A phenylalanine in a loop, just past a pair of cysteines, marks one end of the site on this target, a C4-type zinc ribbon domain-containing protein from a Cloacimonadota bacterium. The rest of the site runs across short strands, loops and helices. The binder is a 70-residue minibinder with two long helices.

Target sequence: MDKQLELLIMLHDLDLLLKEINNEKKAGFEVTEHKEELRKAKEKVIKGLEPTFLKRYEKLIDRYPRAVAPVIDGICYGCFVTLPTSFVVRKNKNEEVTICPYCGRFIYWFED

Starting binder sequence: NREERLKRKLRKLEKIFRKRLKRFLELIKNAEGFDDFDERFGAIAFYALRRFYRIAEEIEEELLRRARQQ

All structures and binding outcomes here are computed from models, and none is measured. Each mutant carries one substitution in the binder and is compared with the baseline, the best design up to that point.

Tyr47, on the binder's second helix, lies against the target's Glu20, Glu24, Phe29 and Val31. Does Tyr47→Arg weaken predicted binding?

Result: Yes, greatly, and the mutant cannot be placed reliably on the target. Arginine might seem to suit the glutamates, but the ring's fit against the nonpolar residues probably matters more.

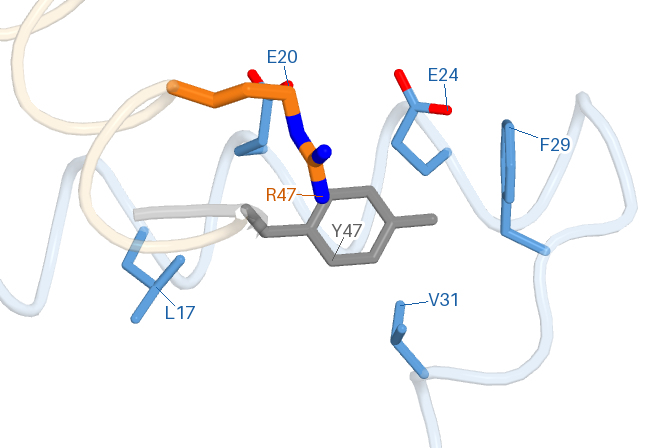
Tyr47→Arg, laid onto the earlier design's pose, with the old side chain in gray, the new one in orange and target Leu17, Glu20, Glu24, Phe29 and Val31 in blue. Here and below, any dashes link polar atoms that lie close in one sampled model; the text follows the consensus of the predictions, so the two can differ.

Ile59, further along the second helix, touches the target's Arg66, Tyr77 and Phe80. Is modeled binding diminished in the Ile59→Leu mutant?

Result: No, it is about the same, and the baseline stands. Leucine keeps only Phe80. Elsewhere, binder Glu58 gains a salt bridge to target Arg66 and binder Tyr47 loses target Phe29, so the changes may cancel.

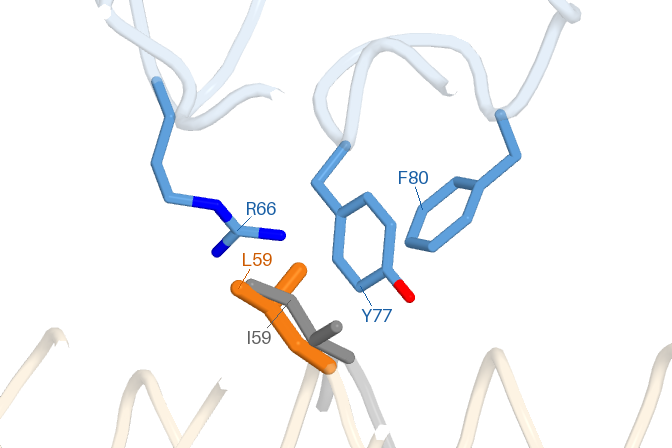
Ile59→Leu with target Arg66, Tyr77 and Phe80.

Glu62, on the second helix, rests against the target's Phe80. Which word fits the predicted binding of Glu62→Trp, stronger or weaker?

Result: Weaker, by a wide margin, with no dependable model of the complex. Aromatic rings often pair well, but tryptophan may be too bulky here.

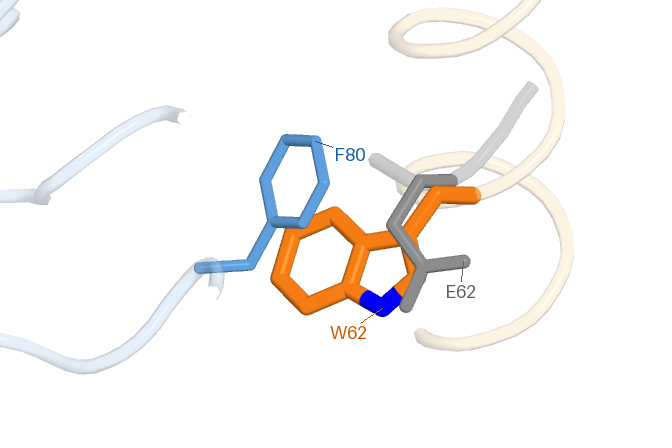
Glu62→Trp with target Phe80.

The same Glu62, beside target Phe80, can be shortened without changing its charge. Does Glu62→Asp weaken computed binding?

Result: Yes, severely, and the pose is again uncertain. Charge alone is evidently not enough. With larger and smaller residues both faring poorly, glutamate's length and flexibility may be what counts, and aspartate is also a poorer helix former.

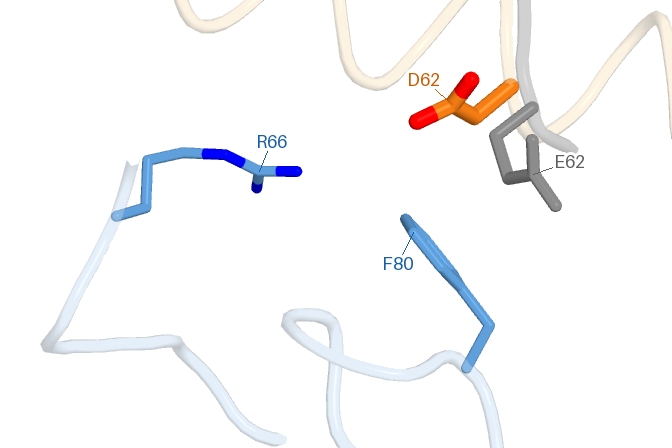
Glu62→Asp with target Arg66 and Phe80.

Ile28, on the binder's first helix, only grazes the target's Leu14, Leu38 and Ala41. Is predicted binding diminished in the Ile28→Trp mutant?

Result: Yes, sharply, and the model settles on no trustworthy arrangement. Light contact need not mean spare room, and the large ring probably crowds the target's helices.

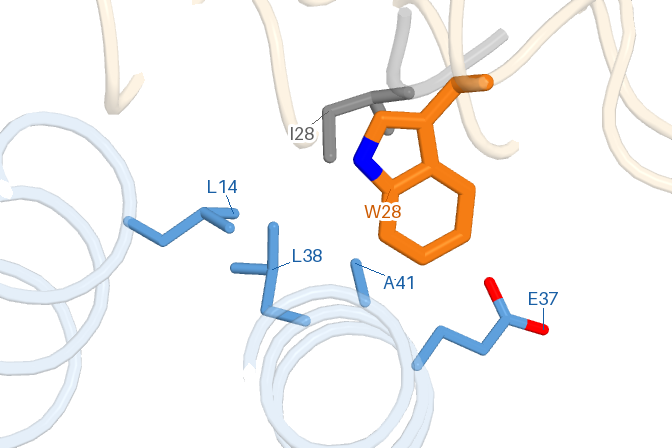
Ile28→Trp with target Leu14, Glu37, Leu38 and Ala41.

Leu27, its neighbor on the first helix, contacts the target's Met10. Is Leu27→Tyr expected to bind more strongly or more weakly?

Result: More strongly, and this mutant becomes the baseline. Tyrosine keeps Met10 and also reaches target Val45. The longer side chain seems to cover nonpolar surface that leucine leaves open.

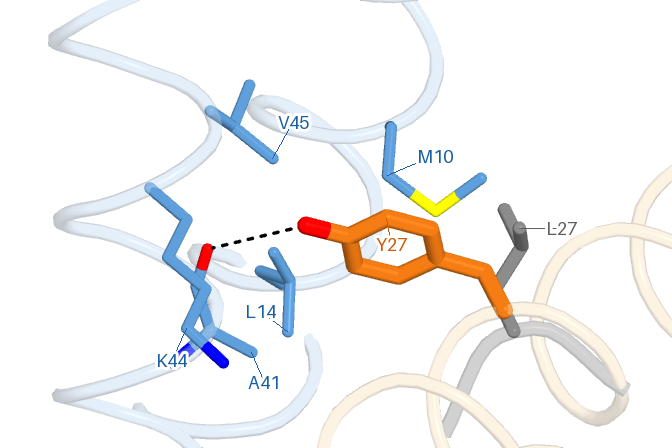
Leu27→Tyr with target Met10, Leu14, Ala41, Lys44 and Val45.

Phe24, on the first helix, sits against the target's Met10, Asp13, Leu14 and Leu17. Does Phe24→Tyr weaken modeled binding?

Result: Yes, drastically, leaving the binder's position in doubt. The only addition is a hydroxyl, which may lack space or a hydrogen-bond partner in this largely greasy patch.

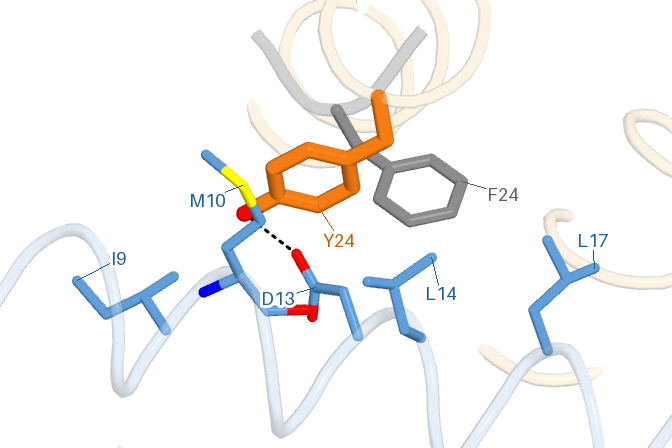
Phe24→Tyr with target Ile9, Met10, Asp13, Leu14 and Leu17.

In the current baseline, binder Ile28 touches the target's Leu38. Is computed binding diminished in the Ile28→Tyr mutant?

Result: Yes, diminished. Tyrosine keeps Leu38 and adds target Ala41, so the contacts do not explain the loss. Together with the tryptophan mutant, it suggests that large rings fit poorly at this position.

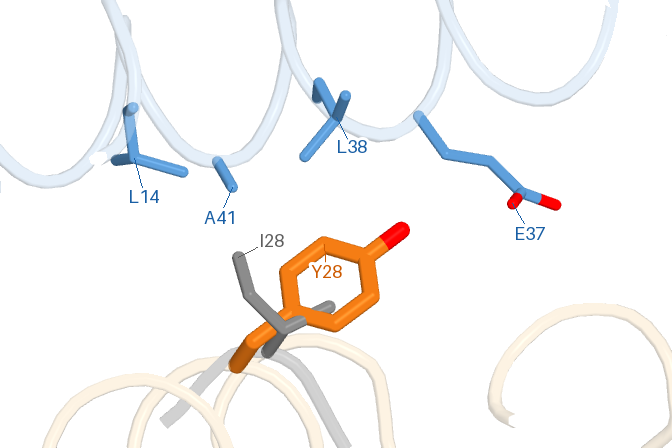
Ile28→Tyr with target Leu14, Glu37, Leu38 and Ala41.

Ile16, on the first helix, meets the target's Pro70, Ile72, Tyr108 and Phe110. Which describes the predicted binding of Ile16→Asn, stronger or weaker?

Result: Stronger, and the substitution is carried forward. Asparagine gives up Ile72, keeps the other partners and hydrogen-bonds to Tyr108. Binder Lys19 also gains a hydrogen bond to the backbone of target Glu111, and binder Leu13 and Arg20 add contacts, while Tyr47 loses target Glu24. A small amide probably suits a spot that offers polar partners among its rings.

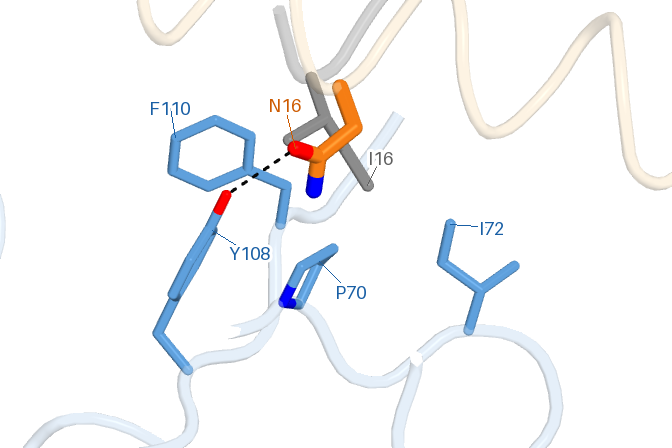
Ile16→Asn with target Pro70, Ile72, Tyr108 and Phe110.

Ala43, on the second helix, lies against the target's His34. Does Ala43→Lys weaken predicted binding?

Result: Yes, greatly. Lysine makes no lasting contact with the target, and binder Tyr47 loses target Ile21. A small side chain probably lets the helix approach His34 closely, which a long, charged one may prevent.

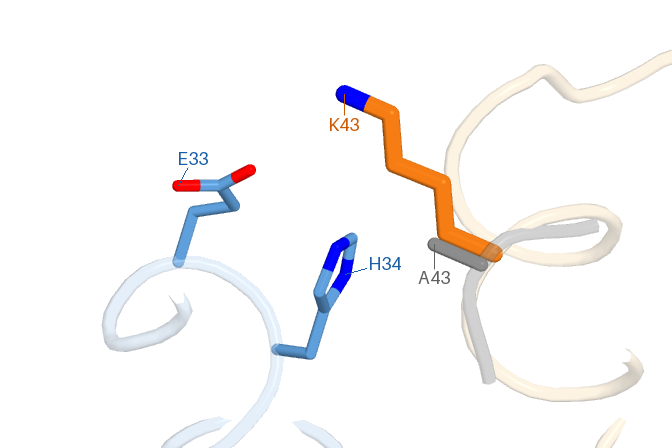
Ala43→Lys with target Glu33 and His34.

Leu13, on the first helix, now touches the target's Ile72 and Tyr77. Is modeled binding diminished in the Leu13→Ile mutant?

Result: No, it is enhanced, giving a new baseline. Isoleucine contacts target Phe110 instead. Binder Lys12 leaves target Ile72 and Asp73 for a salt bridge with Asp112, while binder Lys9 takes over the pairing with Asp73. The different branching seems to reseat this end of the helix, so the benefit may come from the whole rearrangement.

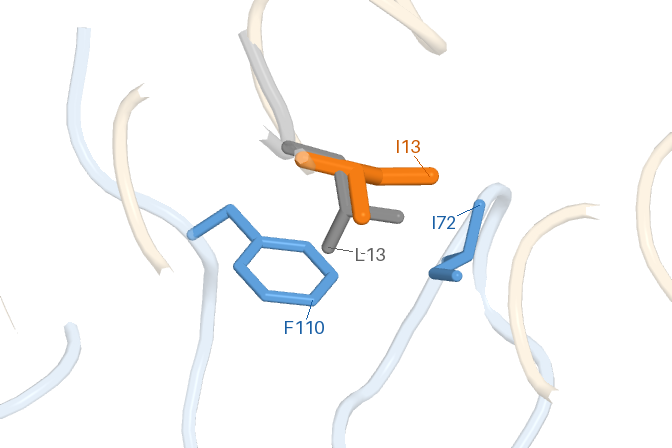
Leu13→Ile with target Ile72 and Phe110, the old binder laid onto the new pose.

Ile44, on the second helix, contacts the target's His34 and Leu38. Is Ile44→Thr predicted to bind more strongly or more weakly?

Result: Far more weakly, and no convincing complex emerges. Threonine is branched like isoleucine but smaller and polar, so it probably gives up useful hydrophobic contact.

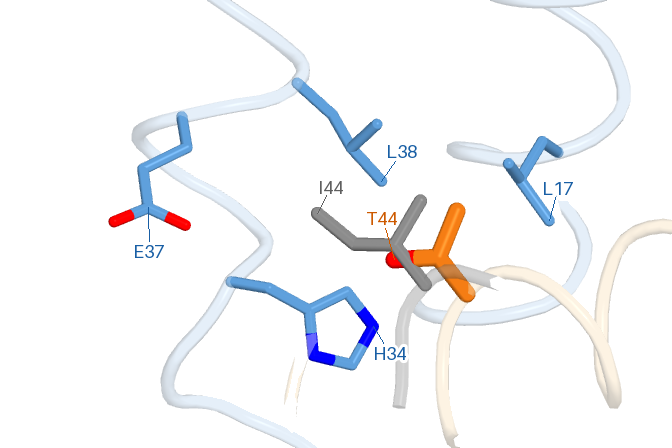
Ile44→Thr with target Leu17, His34, Glu37 and Leu38.

Binder Phe24 still covers the target's Met10, Asp13, Leu14 and Leu17. Does Phe24→Leu weaken computed binding?

Result: No, binding looks unaffected, and phenylalanine stays. Leucine loses Leu17, while binder Ile28 picks up target Leu14 and binder Tyr47 picks up target Glu20. Set beside the tyrosine mutant, this suggests that the position needs a nonpolar side chain but not necessarily a ring.

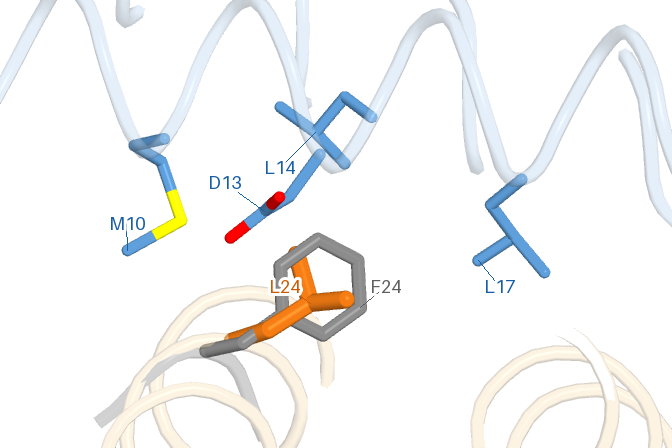
Phe24→Leu with target Met10, Asp13, Leu14 and Leu17.

Arg40, on the second helix, leans on the target's His34 and forms a salt bridge with its Glu37. Is predicted binding diminished in the Arg40→Gln mutant?

Result: Yes, heavily. Glutamine keeps His34 but, being neutral, cannot form the salt bridge, which is the likeliest cause. Distant contacts shift too: binder Lys12 and Asn16 lose some contact with the target's C-terminal tail, and binder Ile13 gains target Ile72.

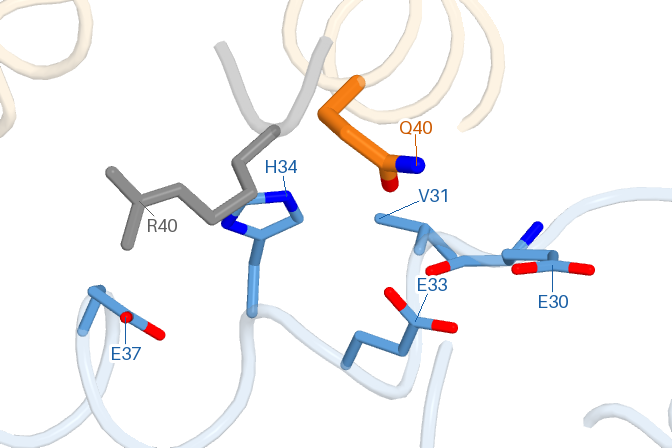
Arg40→Gln with target Glu30, Val31, Glu33, His34 and Glu37.

Lys9, early in the first helix, forms a salt bridge with the target's Asp73. Which word fits the modeled binding of Lys9→Met, stronger or weaker?

Result: Neither; it is about equal, and lysine is retained. Methionine trades the salt bridge for contact with target Ile72. A charge pair at the edge of the interface may be worth no more than a modest nonpolar contact.

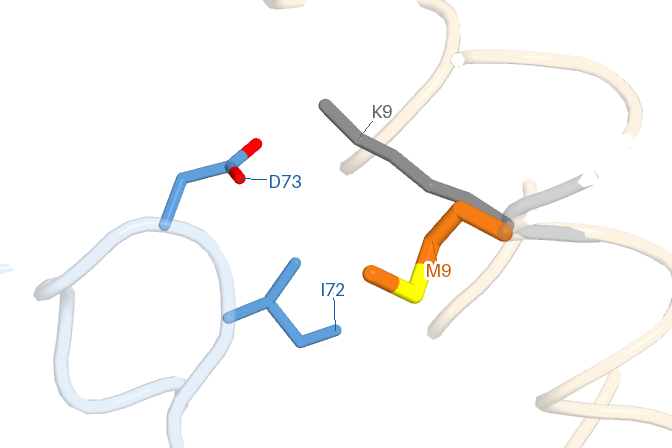
Lys9→Met with target Ile72 and Asp73.

Binder Ile59 now rests against the target's Pro70 and Tyr77. Does Ile59→Val weaken predicted binding?

Result: No, it looks much the same, and the baseline is unchanged. Valine keeps Tyr77 and loses Pro70. Since leucine is also tolerated, the exact shape of this aliphatic side chain seems to matter little.

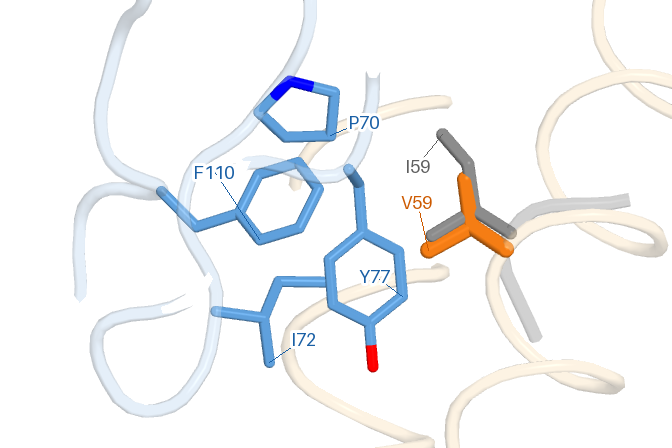
Ile59→Val with target Pro70, Ile72, Tyr77 and Phe110.

Glu32, at the end of the first helix, touches the target's Glu37. Is computed binding diminished in the Glu32→Asn mutant?

Result: No, it is enhanced, and the substitution is kept. Asparagine stays against Glu37 and hydrogen-bonds to its backbone. Binder Tyr27 gains target Lys44 but loses a hydrogen bond to the backbone of target Ala41, which binder Ala31 now touches. Removing a negative charge beside another probably relieves repulsion and lets the helix settle closer.

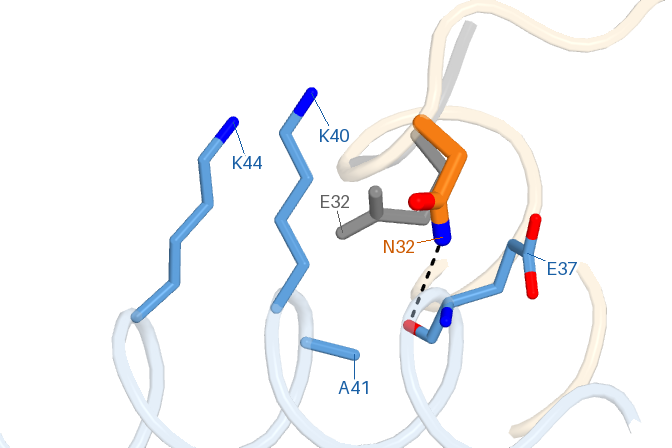
Glu32→Asn with target Glu37, Lys40, Ala41 and Lys44.

The best design overall combines Leu13→Ile, Ile16→Asn, Leu27→Tyr and Glu32→Asn. It is predicted to bind far better than the starting design, and its interface is modeled with confidence.

Final binder sequence: NREERLKRKLRKIEKNFRKRLKRFLEYIKNANGFDDFDERFGAIAFYALRRFYRIAEEIEEELLRRARQQ

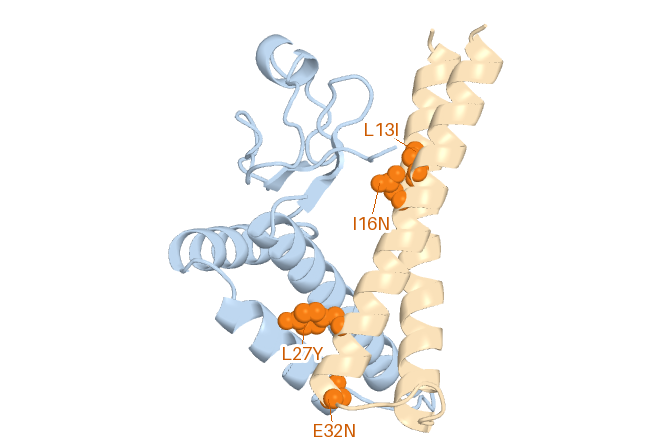
The whole final complex, with the target in pale blue, the binder in pale orange and the side chains that differ from the start as orange spheres.

Against this target's helices, the predictions favor a well-fitted, mostly nonpolar surface. That means phenylalanine or leucine at binder position 24 over target Met10 and Leu14, tyrosine at 27 reaching target Val45, and tyrosine at 47 by target Leu17 and Val31. Around the target's His34 and Glu37, they favor a small alanine at binder position 43, a hydrophobic isoleucine at 44, a positive arginine at 40 and a neutral asparagine at 32. Binder Arg20, Arg50, Arg51 and Arg54 pair with the target's acidic Asp13, Glu20 and Glu24, though no mutant tests them.

At the other end of the site, the predictions favor isoleucine at binder position 13 against target Phe110, and asparagine at 16, which in the final model hydrogen-bonds to the backbone of target Glu111. Glutamate is preferred at 62, beside target Tyr77 and Phe80. Binder position 59 accepts isoleucine, leucine or valine, and position 9 accepts lysine or methionine.

The models argue against large rings at binder positions 28 and 62, a shorter acid at 62, hydroxyl-bearing replacements at 24 and 44, and a negative charge at 32. They also disfavor losing the positive charge at 40, or placing long positive side chains at 43 and 47, however acidic the nearby target surface looks.